Substitutions in a nanobody against an actinomycete luciferase domain-containing protein

The target is a luciferase domain-containing protein from Actinomycetes, possibly a single domain of it: MAAASRAMTQLVSWPDLVVARPSCGTGWALRSVRAEIAHFHSDRSADLHLTAGKIRRFENDLKDLSAIRLVPDSHWVTICLECDADIDLLLTLVSVALHAHQGCPDPGSVPPARCNDQHGGRARDFP

The starting nanobody, numbered sequentially like the target, was: DVQLVESGGGLVHPGGSLRLSCAASGRTDDTVAMGWFRQAPGKDREFVAAISTNGYATYYADSVQGRFTISRDNDKNSVYLQMNSLKPEDTAVYYCAALESVSRPNTRENYDYWGRGTQVTVSS

A model of the two together, with the target as the first chain:
């Protein structure tokens, strides 16, 4: 079973998450009542909606993680999923993202739901 | 800062059970996960288990998978380690730790705060 599928199997058991269609139209999403939290566009990666605030707070940590790709000006980070250790990191980051979206958002700061999706080449839907 | 106090250690026979507790106090707003590590005499401190702050992500070392269960009570700001089917190899000082970085939860160098430890001894 591919790493993204194993991660999804664990994450759908979390009471705060539901499976949804991603706003970008490709693959699978996990969402809370407040936001899309994760997009799975392939069996090898996920985009995580950490928010700009959490990305800034944890920027040094994120830069030191080889599995994490930061995208300039994005509210999302991309994680590469090649092994079980990457899944563990993903679970931690989803917990951080859920916390970030449970805060009291500024009314004028509703972020666009634009993930880091890379066009082309995707062949896989997740459950 | 975060203060961590472990309790529940003791002496048990092989096959027995213990439940460790870790009470967290102080500024815990930035805690991402809490974990248990252990150190046997002459060995490095090794990962045992961790749990995310929301309580839903759990992580276990292979050597304890299926025998130990980590859980969290956010109302008491406490983390628990239920240790079943204990073996002499589980003998160690057990340390509670708090993670304030977004990093791999099984790596002791990533943890920012540590308790003083509680001794667990499993002997026949």
């Amino acid at each position: 079973m591919a790493a993204a599928s194993r991660a999804m199997t664990q994450l759908v058991s979390w009471p705060d998450l539901v499976v949804a269609r991603p706003s970008c139209g490709t693959g699978w999403a996990l969402r809370s009542v407040r936001a899309e939290i994760a997009h799975f566009h392939s069996d090898r990666s996920a985009d995580l909606h950490l928010t700009a605030g959490k990305i800034r707070r944890f920027e040094n940590d994120l830069k030191d993680l080889s599995a994490i790709r930061l995208v300039p000006d994005s509210h999302w980070v991309t994680i590469c999923l090649e092994c079980d250790a990457d899944i563990d990191l993903l679970l931690t980051l989803v917990s951080v993202a859920l916390h970030a979206h449970q805060g009291c958002p500024d009314p004028g700061s509703v972020p666009p739901a634009r993930c880091n999706d890379q066009h082309g080449g995707r062949a896989r839907d997740f459950p | 800062d975060v203060q961590l106090v472990e309790s529940g250690g003791g002496l048990v026979h092989p096959g027995g059970s213990l439940r460790l507790s870790c009470a967290a106090s102080g500024r815990t707003d930035d805690t991402v996960a809490m974990g248990w590590f252990r150190q046997a005499p002459g060995k490095d401190r090794e990962f045992v288990a961790a749990i995310s702050t929301n309580g839903y992500a759990t992580y276990y070392a292979d050597s304890v998978q299926g025998r130990f269960t980590i859980s969290r009570d956010n109302d008491k700001n406490s983390v628990y380690l239920q240790m079943n089917s204990l073996k002499p190899e589980d003998t160690a000082v057990y340390y509670c730790a708090a993670l304030e970085s977004v990093s791999r939860p099984n790596t002791r160098e990533n943890y920012d705060y540590w308790g003083r430890g509680t001794q667990v001894t499993v002997s026949s």

All structures and effects on binding described here were predicted by computer, and none was measured in a laboratory.

The first mutant combined p.Tyr56Phe in the binder's CDR2 with p.Ser101Pro in CDR3. Tyr56 had rested against target Trp14 and Pro15, and Ser101 against target Asp61. The pair was predicted to weaken binding greatly and was dropped. The binder could not be placed reliably, so no contacts explained the loss.

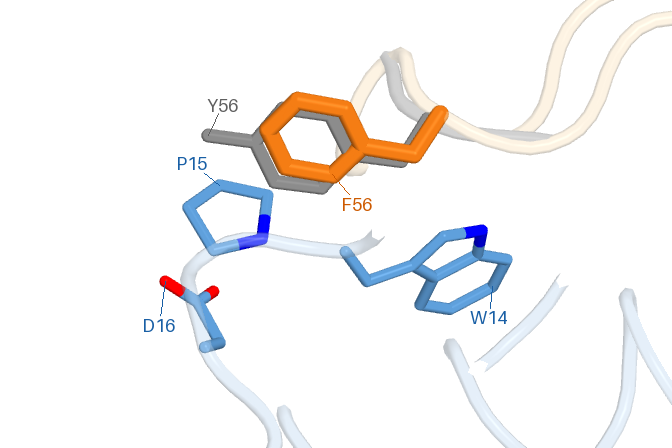
The p.Tyr56Phe substitution is shown with the old side chain in gray, the new one in orange, and target Trp14, Pro15 and Asp16 in blue. Each close-up shows one of several predicted models, with close polar atoms joined by dashes; some don't hold up in repeat predictions, and the text doesn't count them.

Next, p.Tyr56Phe was made alone, removing the hydroxyl from the ring beside target Trp14 and Pro15. It was predicted to be neutral and was not kept. Phenylalanine made the same contacts, suggesting that the hydroxyl was dispensable and that the earlier loss involved the proline.

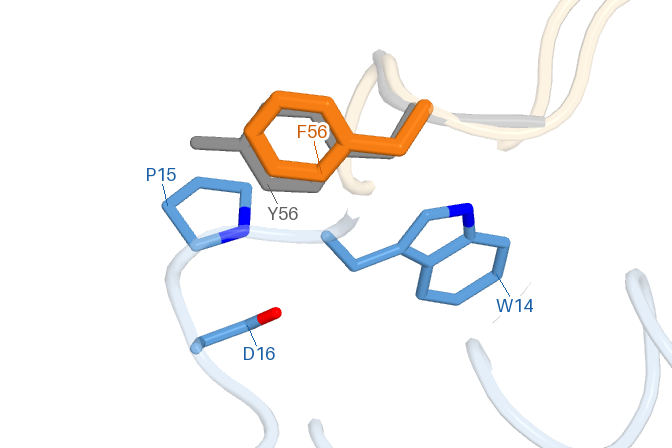
Binder p.Tyr56Phe appears beside target Trp14, Pro15 and Asp16.

Another mutant paired p.Asp29Ser in CDR1 with p.Ser52Thr in CDR2. Asp29 had no lasting contact, and Ser52 only grazed target Ser95. The modelled interaction got stronger, making this the best design so far. Ser29 stayed clear of the target, while Thr52 packed against Ser95, perhaps helped by its extra methyl group. Binder Asp30 and Tyr59 gained hydrogen bonds involving the backbone, with target Arg57 and Asp88 respectively, although binder Val32 left target Phe58. Neither substitution could be credited alone.

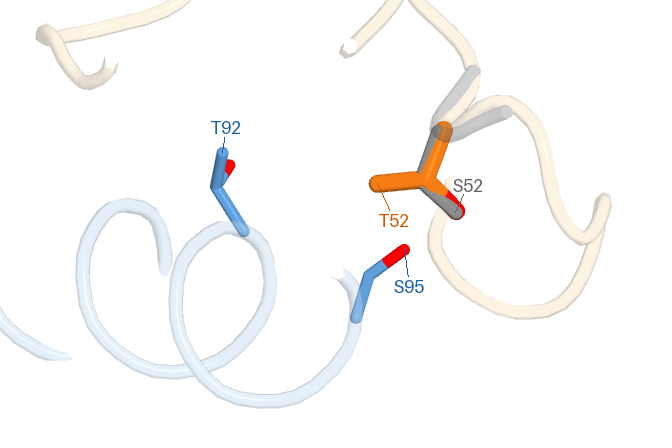
Binder p.Ser52Thr is drawn with target Thr92 and Ser95.

In CDR3, p.Ser103Arg replaced a serine that brushed target Leu65 and Leu89. The change was computed to be favorable and was carried forward. Arg103 lay against target Asp61 and Asp64 and formed salt bridges with both, so its length and positive charge probably suited this acidic patch. Binder Val32 also regained target Phe58, while binder Asn54 lost a hydrogen bond to target Ser95.

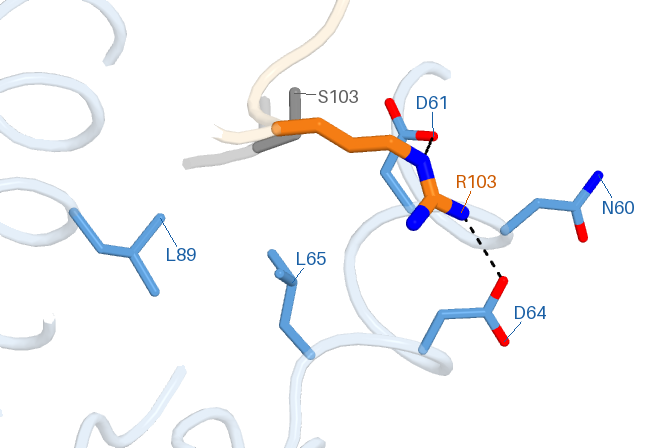
Binder p.Ser103Arg is shown among target Asp61, Asp64, Leu65 and Leu89.

The substitutions p.Ser29Thr and p.Ser101Pro came next. Ser29 had lightly touched target His99, and Ser101 target Phe58 and Asp61. The modelled interface deteriorated, and neither was retained. Thr29 changed little. Pro101 packed against Phe58 and Asp61, but its binder neighbors Glu100 and Val102 lost backbone hydrogen bonds to target Arg57 and Asp61. Proline restricts the backbone and may have shifted the loop.

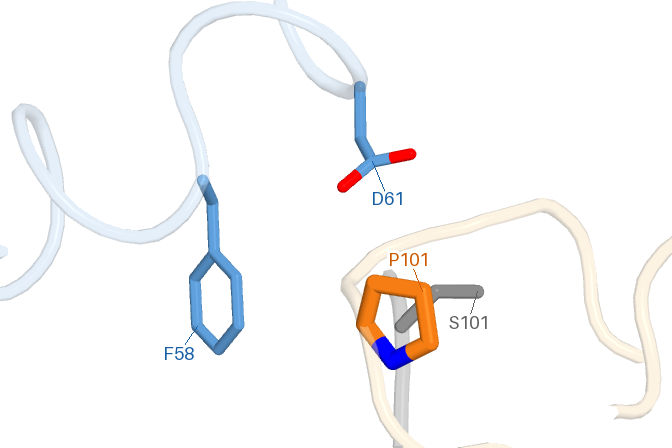
Binder p.Ser101Pro sits next to target Phe58 and Asp61.

One mutant carried p.Val32Asn, p.Tyr59Arg, p.Glu100Met and p.Arg103Lys. On the target, Val32 had touched Phe58, Tyr59 had touched Asp88 and hydrogen-bonded to Thr92, Glu100 had bonded to Arg57, and Arg103 had bridged Asp61 and Asp64. The set was computed to be highly unfavorable and was discarded. Arg59 formed a salt bridge with Asp88 but gave up Thr92, Asn32 touched target Val96 instead of Phe58, and Met100 lost the Arg57 bond. Lys103 kept neither salt bridge, and binder Arg27 came near the like charge of target Arg57. The losses probably added up.

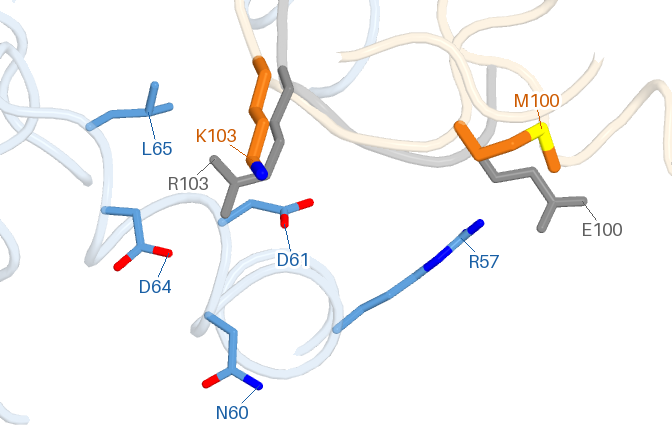
Binder p.Arg103Lys and p.Glu100Met are drawn with target Arg57, Asp61 and Asp64.

With p.Tyr56Asp and p.Glu100Asp, aspartates replaced the ring on target Trp14 and Pro15 and the residue bonded to target Arg57. This was predicted to weaken binding and was set aside. Asp56 hydrogen-bonded to target Ser95, but it lost Pro15 and approached target Asp16, which likely repelled it. Asp100 lost the Arg57 bond, and binder Val102 left target Asp61.

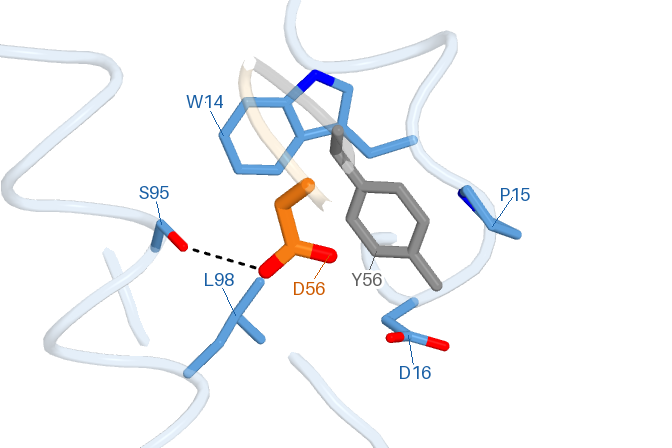
Binder p.Tyr56Asp appears with target Trp14, Pro15, Asp16 and Ser95.

The following mutant joined p.Val32Arg, p.Tyr56Glu, p.Tyr59Ser and p.Ser101Val. These binder positions had met, respectively, target Phe58, Trp14 and Pro15, Asp88 and Thr92, and, lightly, Phe58 and Asp61. The predicted effect was severely deleterious, and nothing was kept. No dependable binding arrangement emerged. Removing two aromatic rings and putting a charge beside Phe58 were plausible causes, but no contacts were available to confirm them.

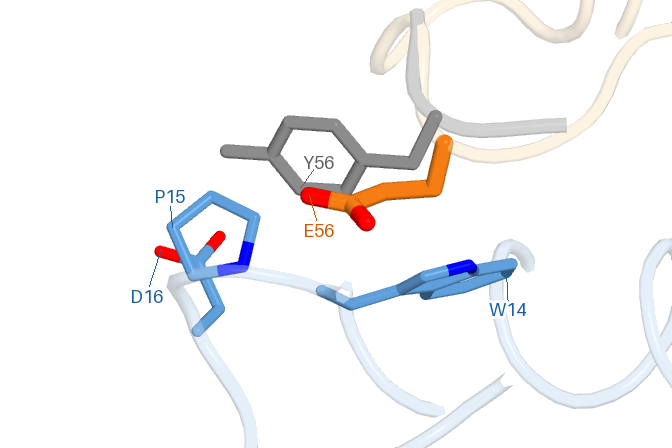
Binder p.Tyr56Glu is overlaid on the earlier design's pose, beside target Trp14, Pro15 and Asp16.

Then came p.Val32Ile, p.Tyr59Arg, p.Val102Ile and p.Arg103Ser. Val32 had touched target Phe58, and Val102 target Phe58, Asp61, Leu62 and Leu93. Tyr59 had engaged target Asp88 and Thr92, and Arg103 target Asp61 and Asp64. The modelled interaction got weaker, so the best design so far stood. Both isoleucines reached target Val96, and Arg59 again traded Thr92 for a salt bridge with Asp88. Ser103 made no lasting contact, and undoing the beneficial arginine probably outweighed any added packing.

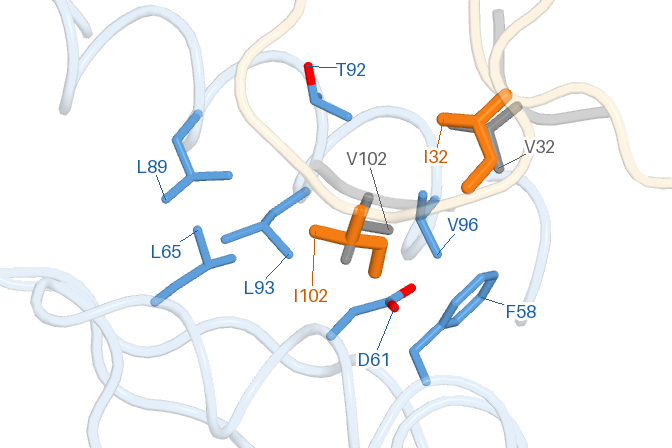
Binder p.Val102Ile and p.Val32Ile are shown with target Phe58, Asp61, Leu93 and Val96.

In another pairing, p.Tyr56Asp replaced the ring on target Trp14 and Pro15, and p.Ser101His the serine grazing target Phe58 and Asp61. The modelled interface deteriorated sharply, and the pair was abandoned. New hydrogen bonds formed from Asp56 to target Trp14 and Ser95, and from His101 to Asp61. However, Asp56 again sat near target Asp16, and binder Arg103 stopped packing against target Asp64. The added bonds apparently could not offset these costs.

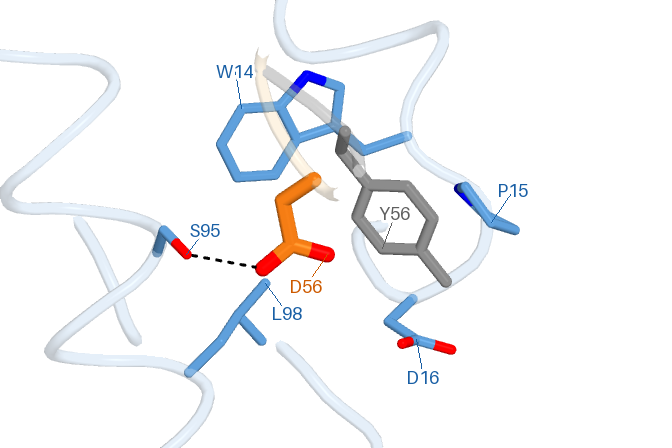
Binder p.Tyr56Asp is drawn near target Trp14, Asp16, Ser95 and Leu98.

On its own, p.Tyr56His changed the ring that lay against target Trp14 and Pro15. Predicted binding was essentially unchanged, and tyrosine stayed. Histidine preserved both contacts, as phenylalanine had, suggesting that several flat rings could serve here.

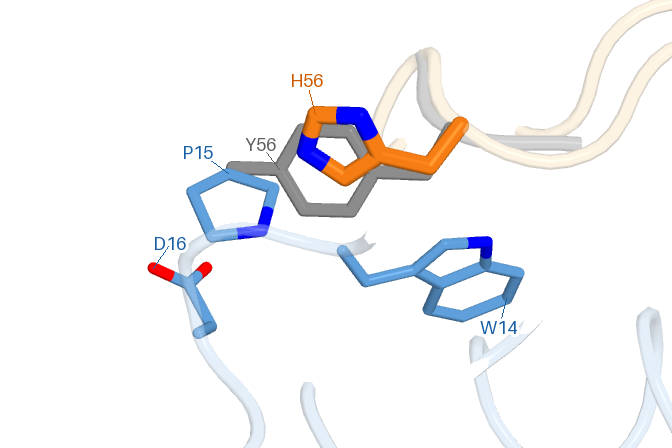
Binder p.Tyr56His lies beside target Trp14, Pro15 and Asp16.

A further mutant combined p.Asn54Glu, p.Tyr56Asp, p.Ala57Pro and p.Glu100Asp. On the target, Asn54 had skimmed Trp14, Ser95 and Leu98, Tyr56 had touched Trp14 and Pro15, Ala57 had touched Trp14 and Leu91, and Glu100 had bonded to Arg57. The combination was computed to be unfavorable and was not adopted. Pro57 and Asp100 preserved the old contacts. Glu54 hydrogen-bonded to target His99 and Gln102 but brought negative charge near target Asp16, while Asp56 lost Pro15. Binder Val102 also left target Asp61, so both repulsion and lost packing may have contributed.

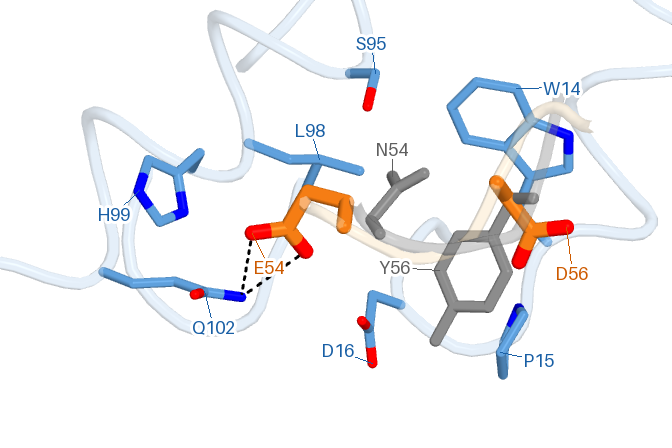
Binder p.Asn54Glu and p.Tyr56Asp appear with target Trp14, Asp16, Ser95, His99 and Gln102.

The pair p.Asp30Ser and p.Val102Gly shortened two side chains. Asp30 had formed a salt bridge and a backbone hydrogen bond with target Arg57, and Val102 had nestled among target Phe58, Asp61, Leu62 and Leu93. Predicted binding became far weaker, and both were rejected. The complex could not be modelled with confidence. Glycine would presumably leave the hydrophobic site empty, though its effect could not be separated from the lost charge.

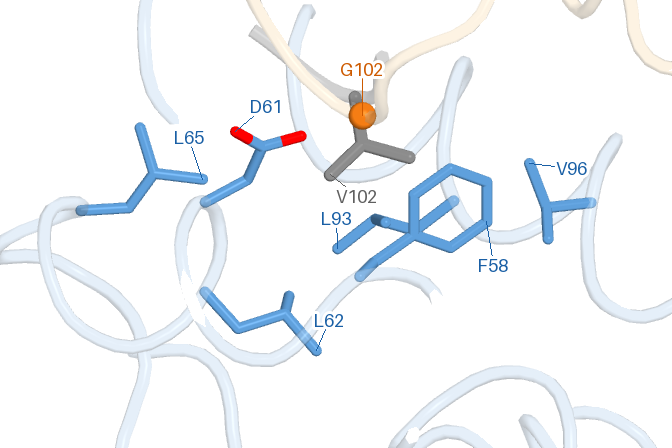
Binder p.Val102Gly is superimposed on the earlier design's pose, among target Phe58, Asp61, Leu62 and Leu93.

The next mutant carried p.Thr31Asp, p.Thr53Trp, p.Tyr56His and p.Tyr59Lys. Neither threonine had a lasting contact, whereas Tyr56 had touched target Trp14 and Pro15, and Tyr59 target Asp88 and Thr92. The modelled interface improved, and this became the best design so far. Trp53 spread over target Leu98, His99 and Gln102 and made a backbone hydrogen bond with target Ser95. His56 kept its packing and added a backbone bond with Trp14, Lys59 formed a salt bridge with Asp88, and Asp31 only grazed His99. Binder Asn54 gained hydrogen bonds to target Asp16 and Ser95. The broad new tryptophan contact was a plausible contributor, but it was never tested alone. The gain came despite losing the bond from binder Val102 to target Asp61, so that bond was apparently not essential.

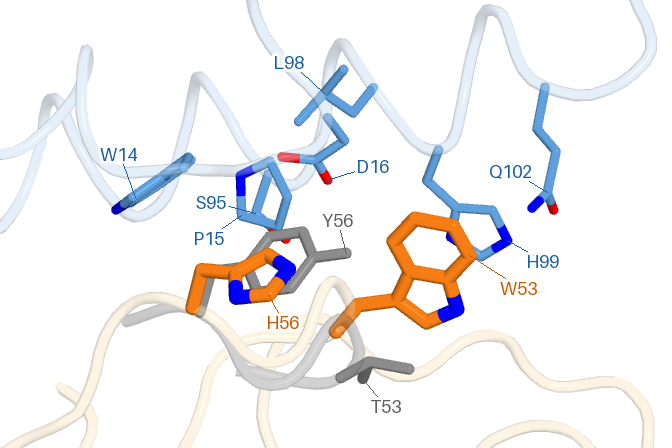
Binder p.Tyr56His and p.Thr53Trp are shown with target Trp14, Pro15, Leu98, His99 and Gln102.

To that design were added p.Val32Tyr, p.Ser101Asn, p.Val102Ile and p.Arg103Asn. On the target, Val32 had touched Phe58 and Val96, Ser101 had brushed Phe58 and Asp61, Val102 had met Phe58, Asp61, Leu62 and Leu93, and Arg103 had bridged Asp61 and Asp64. The set was predicted to be strongly deleterious and was dropped. Tyr32 hydrogen-bonded to target Lys54 and Asn101 packed against Asp61, but Ile102 lost Asp61 and Leu93 while gaining Val96. Asn103 formed no salt bridges, which probably explained part of the decline.

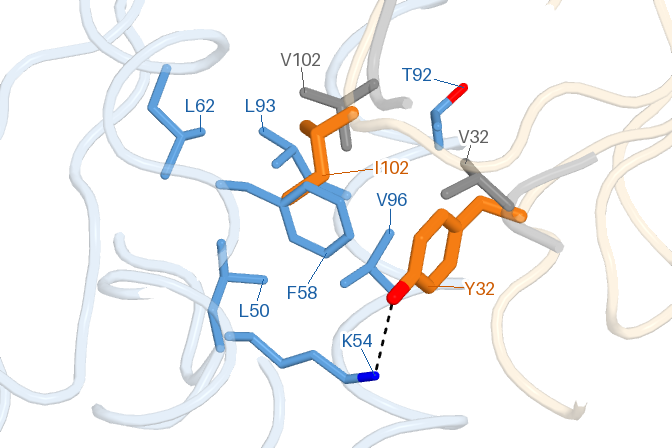
Binder p.Val102Ile and p.Val32Tyr are drawn with target Lys54, Phe58, Leu62, Leu93 and Val96.

The substitutions p.Thr52Val and p.Ser101Ala each removed a hydroxyl. Thr52 had packed against target Ser95, and Ser101 had skimmed target Phe58 and Asp61. The modelled interaction stayed about as strong, and neither was adopted. Val52 touched target Thr92 as well as Ser95, Ala101 remained marginal, and gains and losses elsewhere seemed to cancel. Neither hydroxyl appeared necessary.

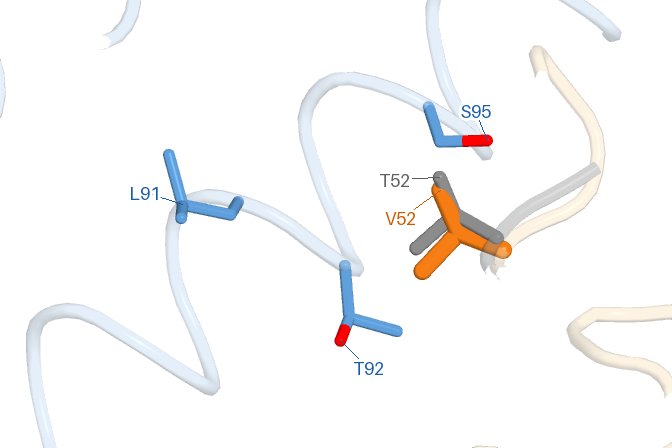
Binder p.Thr52Val appears beside target Leu91, Thr92 and Ser95.

Another mutant joined p.Asp30His, p.Thr52Tyr, p.Asn54Gln and p.Glu100Arg. Asp30 and Glu100 had made backbone hydrogen bonds with target Arg57, Thr52 had touched target Ser95, and Asn54 had engaged target Trp14, Asp16, Ser95 and Leu98. The modelled interaction got much weaker, and the mutant was discarded. His30 kept its bond, but Arg100 placed a like charge near Arg57. Tyr52 reached target Leu91 and Thr92, while Gln54 retained only Ser95, and binder Trp53 and His56 lost their backbone bonds. Repulsion and a CDR2 displaced by larger side chains were likely causes.

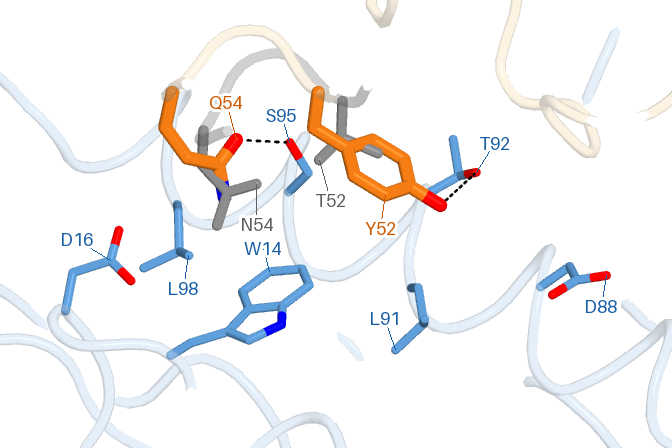
Binder p.Asn54Gln and p.Thr52Tyr are shown with target Trp14, Asp16, Leu91, Thr92 and Ser95.

The best design overall carried p.Asp29Ser, p.Thr31Asp, p.Ser52Thr, p.Thr53Trp, p.Tyr56His, p.Tyr59Lys and p.Ser103Arg. It had a confidently modelled interface and was predicted to bind far more strongly than the starting nanobody: DVQLVESGGGLVHPGGSLRLSCAASGRTSDDVAMGWFRQAPGKDREFVAAITWNGHATKYADSVQGRFTISRDNDKNSVYLQMNSLKPEDTAVYYCAALESVRRPNTRENYDYWGRGTQVTVSS

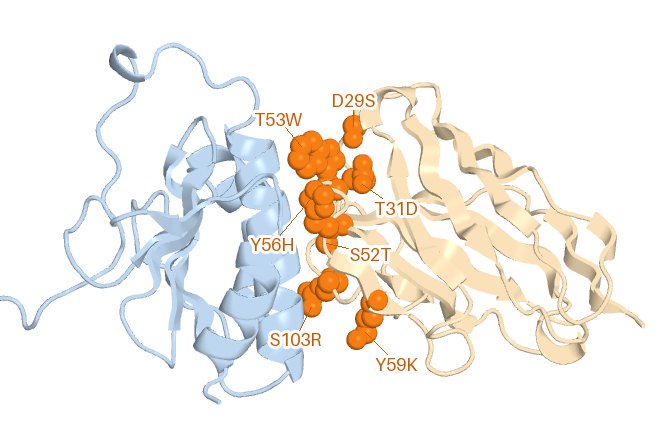
The whole complex is shown with the target in pale blue, the binder in pale orange, and side chains that differ from the start as orange spheres.

The predictions favored arginine at binder position 103, facing target Asp61 and Asp64, and this was the only gain traced to a single substitution. They also favored designs with valines at binder positions 32 and 102 against the hydrophobic patch around target Phe58, and acidic residues at 30 and 100 near target Arg57. In CDR2, the preferred combination had a compact residue at 52 against target Ser95, tryptophan at 53 over target Leu98, His99 and Gln102, and asparagine at 54 bonding to target Asp16 and Ser95. It also had a flat ring at 56 on target Trp14 and Pro15, and lysine at 59 beside target Asp88.

The predictions disfavored mutants with negative charge near target Asp16, positive charge near target Arg57, proline at binder position 101, glycine at 102, or no arginine at 103. These warnings came mostly from combined substitutions, so each remained an inference. New hydrogen bonds often failed to improve predicted binding when packing or charge pairing suffered elsewhere.